# Minibinder variants against a molybdopterin biosynthesis protein

The binder covers a surface of helices and flanking loops, with a little strand, on a molybdopterin biosynthesis protein from Gammaproteobacteria. The structures and binding changes described here are all computed, not measured.

Target sequence: MTFFNNNYANNECLGVVLAGGLSSRMGQDKAKLLRNNTDMLNFSKQLLIDSGISNIVVSGDQYDIPDKIKQSGPVGGIYSVLSNFPQAKALLILPVDLPFMTTKALANLRLKGELSQKATYFEGHSIPLYLPNNSYVELFLSTVFSSSVRVNITKPTAKTTNKSGPSIKALLQQVPHHAIQCHDNKALFNTNTPEQWQQAMKQF

Starting binder, 78 residues: SKMTKEEKIKALKKLIKMLSYFLEYRLDNLENGDDASKTLGKDDPYGYDDDDDYGGTPEFVLAQYSYLIIIMIEVLNS

Predicted starting complex, target first:
């Protein structure tokens, strides 16, 4: 075993681009939308690279890490990533719908998350997220998704018609977490509709 | 399959750590009351309206404890 690999052992944060979604209101894959000369998937991956992340995976049924559980939402995507990379110390999770996100904001989010060792997010927004791979996260995900524990103890939601997984808010309520301020409020503007995307394109 | 002694010790140490972290977190929440719902906006696209089933109901908290206890029993009996 060579000693060369110690440097990125200190950078064991795995970058995750959430590219899957059954709830796309765009009528097309948001990851394929063009921002200038690159699509949003590659823009998002490049943001993570430029923020200092060495290893990046794309979560989504057509991408690197498909969901293990159908229609399980973004937490199901997180669960699938951690199932494939259980030795990752943390995830830095970025959606594909933030065309104004910056490397400076992501680097600050990662720094504050590493210093606190808490799930760290910008106030008002559960994604982007720095998520430590700790026992609290493991317990939550195992309780929701593991077949060895009956989640039937949770009483049924009368309103659940098309969901099989928790929200990121529900995850954050069950693990140590820390909200920080984003210095650039434009960075958090997300494009969920064609109208929002058209508005964003005028500013590239 | 059958666990070695070393594998049992490692698994039990991990489970003890998880239980300890879980109990300490619950105690800290009783004392300090840090609630993510206060810092997440209504416009958050990743906040589902019906996440009550996963958001710390007594039934879900019981499921978390039951998960840890069942696994500990399985390791001790393996």
């Amino acid at each position: 075993m060579t000693f060369f690999n110690n440097n990125y052992a200190n950078n064991e944060c795995l970058g995750v681009v959430l590219a899957g979604g059954l709830s796309s209101r765009m009528g097309q894959d948001k990851a394929k939308l063009l921002r200038n000369n690159t699509d949003m998937l590659n823009f998002s991956k490049q943001l993570l690279i430029d923020s200092g992340i060495s290893n990046i995976v794309v979560s989504g049924d057509q991408y690197d890490i498909p969901d293990k559980i159908k229609q399980s939402g973004p937490v199901g995507g997180i669960y699938s990533v951690l199932s494939n990379f259980p030795q990752a110390k943390a995830l830095l999770i970025l959606p594909v719908d933030l065309p104004f996100m910056t490397t400076k904001a992501l680097a600050n989010l990662r720094l504050k998350g590493e210093l606190s060792q808490k799930a760290t997010y910008f106030e008002g927004h559960s994604i982007p997220l720095y998520l430590p791979n700790n026992s609290y996260v493991e317990l939550f995900l195992s309780t929701v998704f593991s077949s060895s524990v009956r989640v039937n103890i949770t009483k049924p939601t009368a309103k659940t018609t098309n969901k099989s997984g928790p929200s990121i808010k529900a995850l954050l309520q069950q693990v140590p977490h820390h909200a920080i301020q984003c210095h650039d409020n434009k960075a958090l503007f997300n494009t969920n509709t064609p109208e929002q995307w058209q508005q964003a394109m005028k500013q590239f | 399959s059958k666990m070695t002694k070393e594998e049992k010790i490692k698994a039990l140490k991990k489970l003890i750590k998880m239980l300890s972290y879980f109990l300490e977190y619950r105690l800290d929440n009783l004392e300090n009351g840090d609630d993510a719902s206060k810092t997440l906006g209504k416009d958050d696209p990743y906040g589902y309206d019906d996440d009550d089933d996963y958001g710390g109901t007594p039934e879900f908290v019981l499921a978390q404890y039951s998960y840890l206890i069942i696994i500990m029993i399985e390791v001790l009996n393996s």

Each candidate is compared with the baseline, the best design so far, from which it is made. All substitutions are in the binder.

1. A36→K replaces a helix 2 alanine nestled against target L172, Q173 and H177. It is predicted to be neutral for binding and is not kept. The lysine only grazes H177, and the binder shifts, perhaps making room for the long, flexible chain.

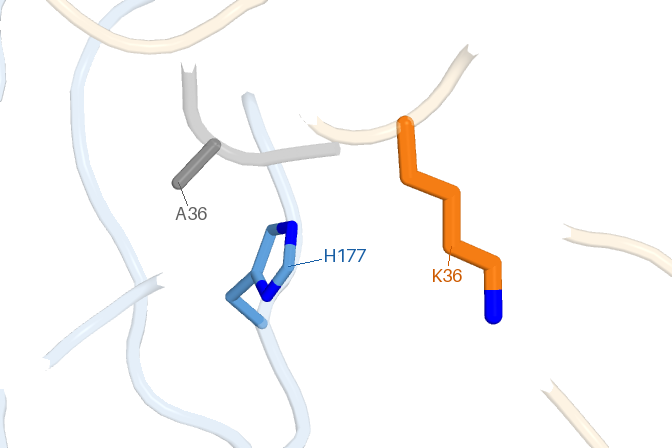
A36→K beside target H177, with the old side chain gray, the new one orange and target residues blue. Only one of the repeated predictions is pictured each time, with dashes for its possible hydrogen bonds; the description keeps to bonds found in a majority of the models.

2. Y25→F/F60→M/A63→K/Q64→S alters helix 1 at target Y136 and Q174 to P176, and helix 3 around target L139, F140, T143 and I153. With these applied, binding is expected to go down, so the baseline stands. No reliable pose emerges, and no single substitution can be blamed.

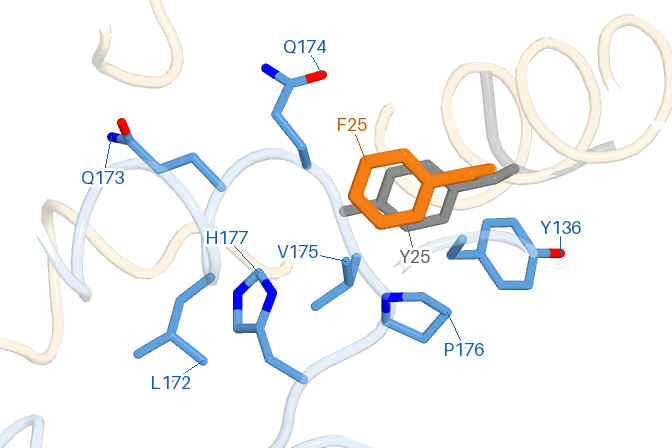
Y25→F with target Y136 and L172 through H177.

3. D35→T changes a helix 2 aspartate that brushes target Q173 and H177. The variant shows better predicted binding and becomes the baseline. Threonine rests against H177, suggesting that a neutral, branched side chain fits the ring better.

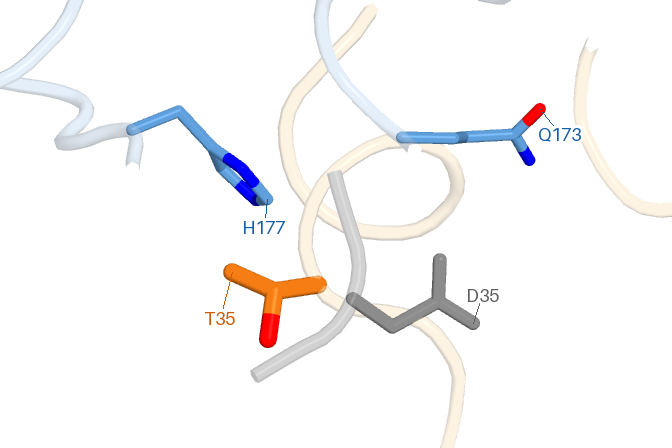
D35→T with target Q173 and H177.

4. N29→Q lengthens a helix 1 amide that has no lasting target contact. The prediction, in short, is no change in binding, and the baseline stays. Glutamine finds no steady partner either.

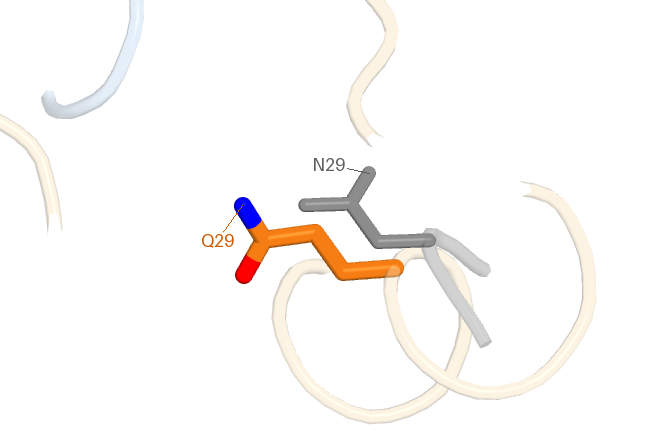
N29→Q, with no target residue near enough to draw.

5. Y21→E/R26→N/N29→Q/D53→P alters helix 1 and the long loop. Binder Y21 lies on target Y136, V175 and P176, R26 and D53 skim target Q174 and K163 respectively, and N29 is free. The set is predicted to enhance binding and is carried forward. E21 stays on Y136 and hydrogen-bonds to target S135, while the other new residues make little or no contact. Binder K14 also regains a salt bridge to target E138, lost in candidate 3. These polar contacts may explain the gain, but no substitution is isolated.

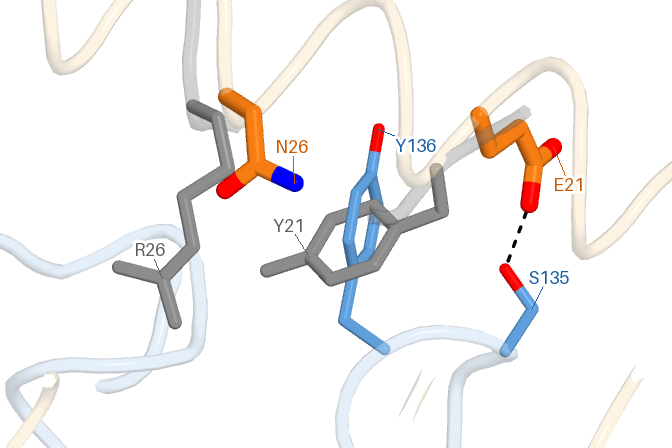
Y21→E/R26→N with target S135 and Y136.

6. Y25→N/A36→S/S37→D/P45→R changes the ring on target Y136 and P176, the alanine against L172, a serine bonded to Q173 and a loop proline near I127. The model rates it strongly affinity-reducing, and it is dropped. Without a dependable pose, lost aromatic packing is only one possible cause.

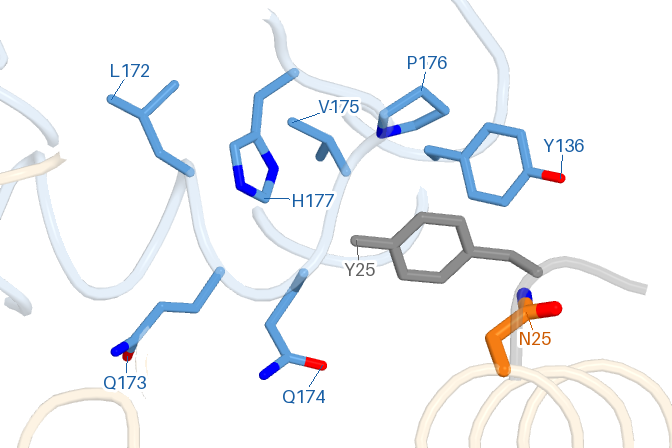
Y25→N with target Y136 and L172 through H177.

7. F60→Y adds a hydroxyl to the helix 3 ring seated among target F140, T143, V144, I153 and Q174. It is predicted to be unfavorable for binding, so F60 stays. Tyrosine holds no steady contact, probably because this largely nonpolar pocket accommodates the hydroxyl poorly.

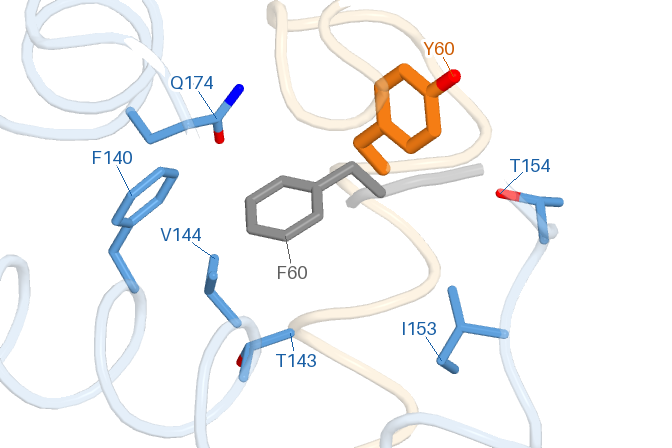
F60→Y with target F140, T143, V144, I153, T154 and Q174.

8. L40→P replaces the helix 2 leucine lying against target Y121, H125, S126 and K169. Binding is expected to fall sharply, and leucine is retained. Proline touches target Y121 and L172 but leaves the other partners. Its short ring and missing backbone NH probably disturb both the packing and the helix end.

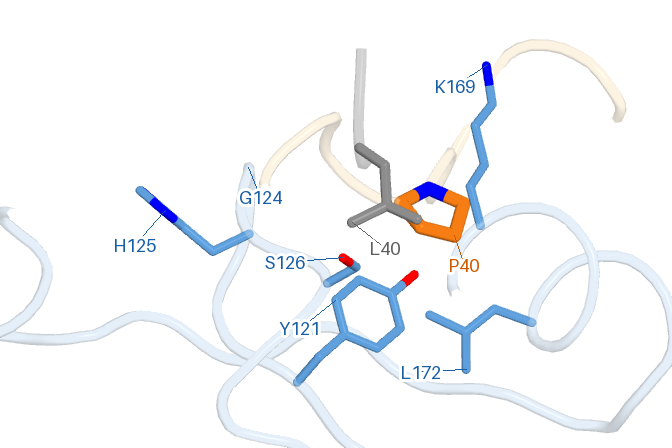
L40→P with target Y121, G124 to S126, K169 and L172.

9. K14→I replaces the helix 1 lysine that pairs with target E138. The variant shows much poorer modelled binding and is set aside. Isoleucine has no stable partner, and binder M18 slips off target E138 and L139, suggesting that the charge pair helps seat this helix.

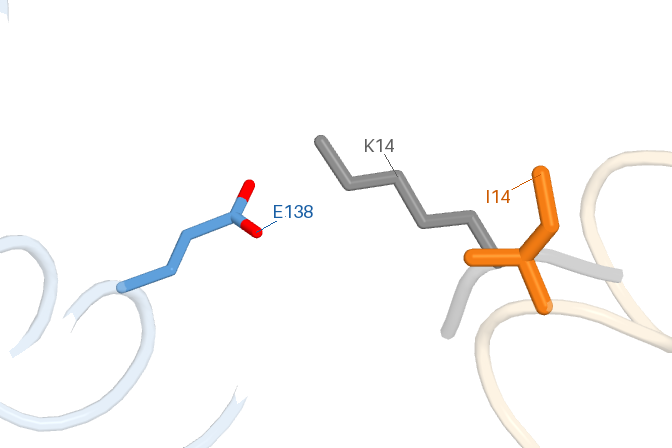
K14→I with target E138.

10. A36→L/Q64→H changes the alanine against target L172, Q173 and H177, and a helix 3 glutamine on target L139 and T143. The forecast is much worse binding, and neither is kept. The binder cannot be placed with confidence. Crowding at position 36 is plausible, but the histidine may contribute.

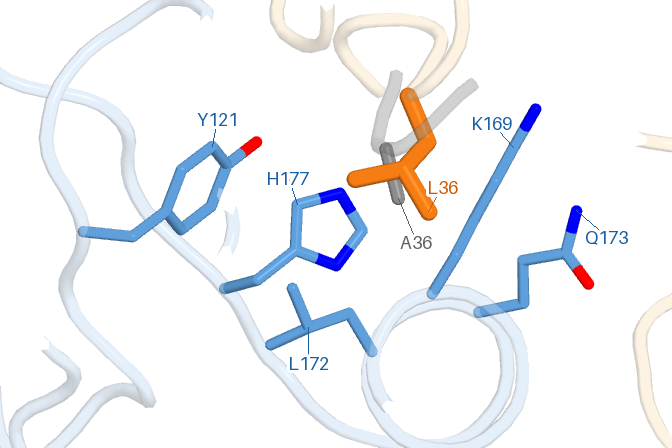
A36→L with target Y121, K169, L172, Q173 and H177.

11. A36→K/F60→L changes that same alanine and the ring in the target's F140 pocket. The pair is predicted to reduce binding greatly, and the baseline holds. K36 makes no lasting contact, while L60 keeps target F140 and Q174 but loses T143, V144 and I153. An underfilled pocket is the likelier cause, since A36→K alone was neutral, though on an earlier baseline.

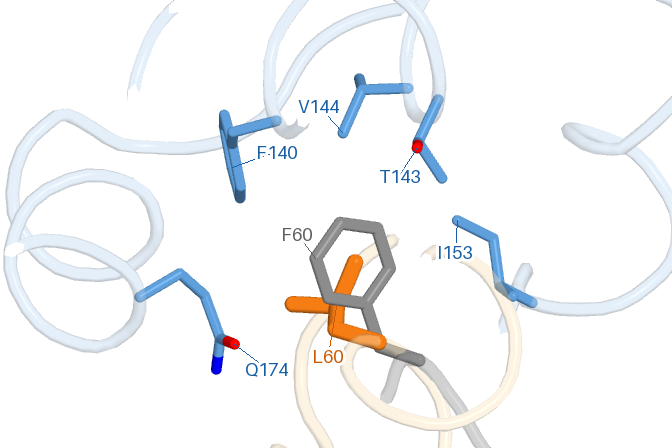
F60→L with target F140, T143, V144, I153 and Q174.

12. L40→Y/P45→Y replaces the leucine between target Y121, H125, S126 and K169, and the proline that skims target I127. It is computed to be strongly affinity-reducing and is discarded. Y45 settles on I127, while Y40 leaves H125 and S126 for target L172, Q173 and H177. Nearby hydrogen bonds to Q173 and H177 disappear, perhaps because the ring displaces helix 2.

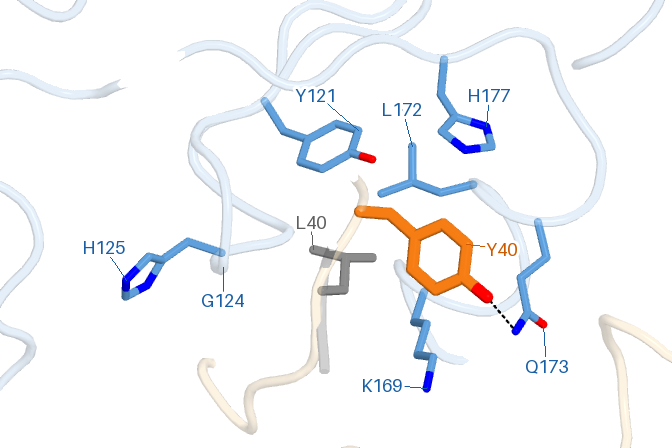
L40→Y with target Y121, G124, H125, K169, L172, Q173 and H177.

13. E21→F replaces the helix 1 glutamate that bonds to target S135 and leans on Y136. It is predicted to be unfavorable for binding, so E21 remains. The ring covers target Y136, V175 and P176, but this extra packing apparently does not repay the lost polar contact.

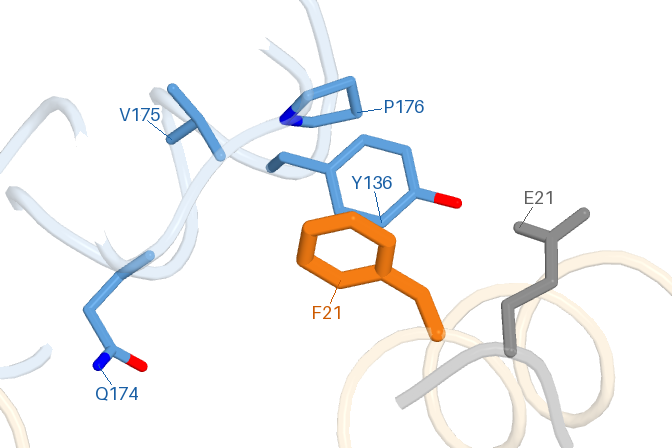
E21→F with target Y136 and Q174 to P176.

14. K14→H/D49→W changes the lysine paired with target E138 and a loop aspartate paired with target K169. With both applied, binding is expected to go down, and the baseline is unchanged. H14 hydrogen-bonds to E138, and W49 lies on target K163, P166 and S167. These contacts seem a poor exchange for the salt bridges, though the effects cannot be separated.

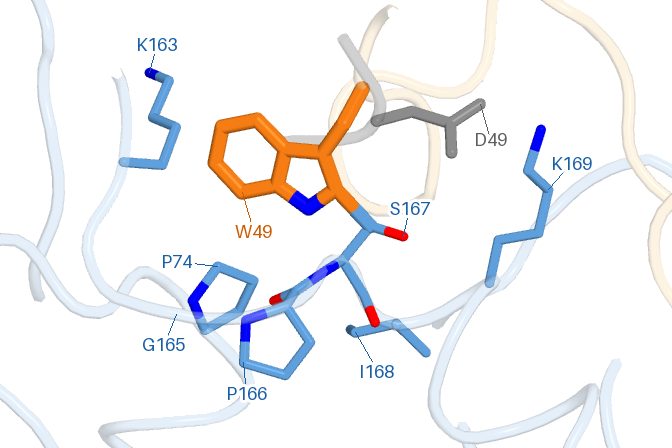
D49→W with target P74, K163 and G165 through K169.

15. L40→F puts a plain aromatic ring where leucine meets target Y121, H125, S126 and K169. The variant shows far poorer predicted binding and is dropped. The ring trades H125 and S126 for target L172, and binder D34 and T35 lose their hydrogen bonds to target Q173 and H177. Together with proline and tyrosine, this suggests that leucine's shape matters beyond its hydrophobicity.

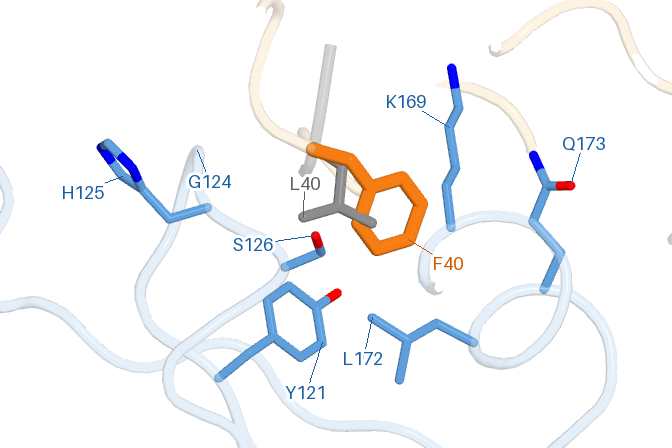
L40→F with target Y121, G124 to S126, K169, L172 and Q173.

16. Y25→F, now alone, removes the hydroxyl from a residue that lies on target Y136 and Q174 to P176 and bonds to the backbone of Q173 and V175. The short version is better predicted binding, and this becomes the baseline. Phenylalanine keeps the packing without the hydrogen bonds. The contacts do not explain the gain, though burying the hydroxyl may cost more than its bonds return.

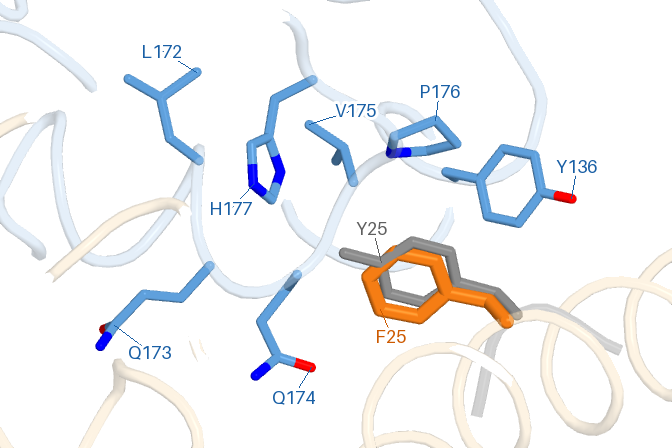
Y25→F with target Y136 and L172 through H177.

17. F22→Q/D43→N changes a helix 1 ring on target L139 and a loop aspartate that touches target G124 and H125 and bonds to S126. The pair is predicted to enhance binding greatly and is carried forward. Q22 keeps L139 and hydrogen-bonds to the side chain and backbone of target Q174, which binder N26 now bonds to as well. N43 lets go of the target. The network around Q174 is the likely explanation, but neither substitution is tested alone.

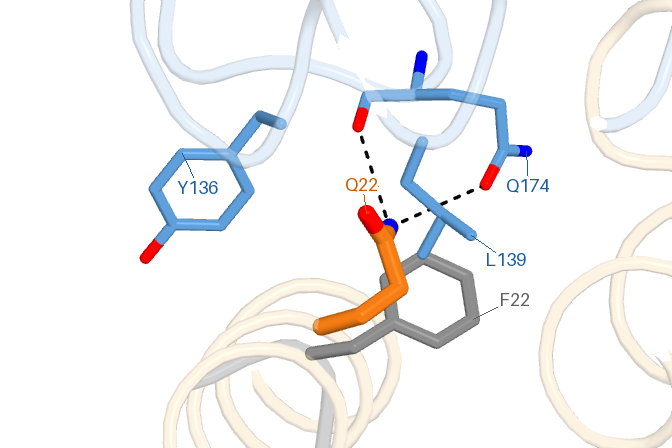
F22→Q with target Y136, L139 and Q174.

18. A36→F enlarges the alanine against target L172, Q173 and H177. The model marks it strongly affinity-reducing, so alanine stays. The ring also reaches target Y121 and K169, but the residue's backbone bond to H177 goes, as does binder D34's hold on Q173. Rigid bulk probably pries this region apart, whereas a lysine can bend away.

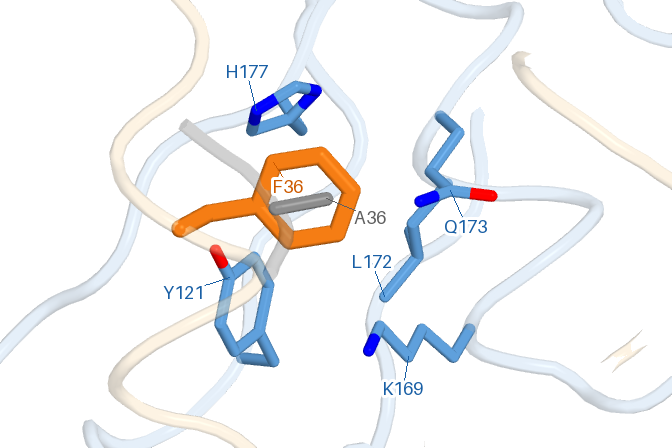
A36→F with target Y121, K169, L172, Q173 and H177.

The best design overall is candidate 17, predicted to bind far better than the start, with a confidently modelled interface. It carries Y21→E/F22→Q/Y25→F/R26→N/N29→Q/D35→T/D43→N/D53→P.

Final sequence: SKMTKEEKIKALKKLIKMLSEQLEFNLDQLENGDTASKTLGKNDPYGYDDDDPYGGTPEFVLAQYSYLIIIMIEVLNS

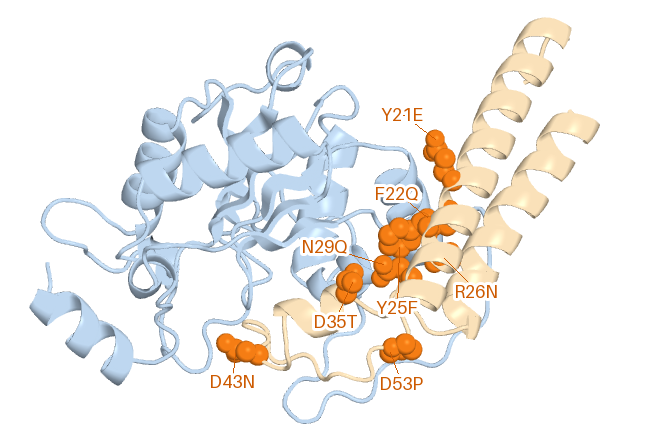
The final complex, with the target pale blue, the binder pale orange and side chains that differ from the start as orange spheres.

On helix 1, the predictions favor polar partners alongside an aromatic anchor: lysine at 14 for target E138, glutamate at 21 for S135, and phenylalanine at 25 against Q173 to H177. Amides at 22 and 26 appear to suit target Q174, although both arrive with other substitutions.

On helix 2, they favor a compact fit, with threonine at 35 and alanine at 36 beside target H177, and leucine at 40 between target Y121 and K169. On helix 3, they favor phenylalanine at 60 in the pocket around target F140. Binder Y46, Y48, Y54 and Y67 add further packing but are never varied.

The predictions argue against giving up the charge at 14, placing aromatic rings at 21, 36 or 40, putting proline at 40, and adding a hydroxyl or, probably, shrinking the side chain at 60. On this surface, a larger side chain that touches more of the target tends to fare worse when it costs existing polar contacts.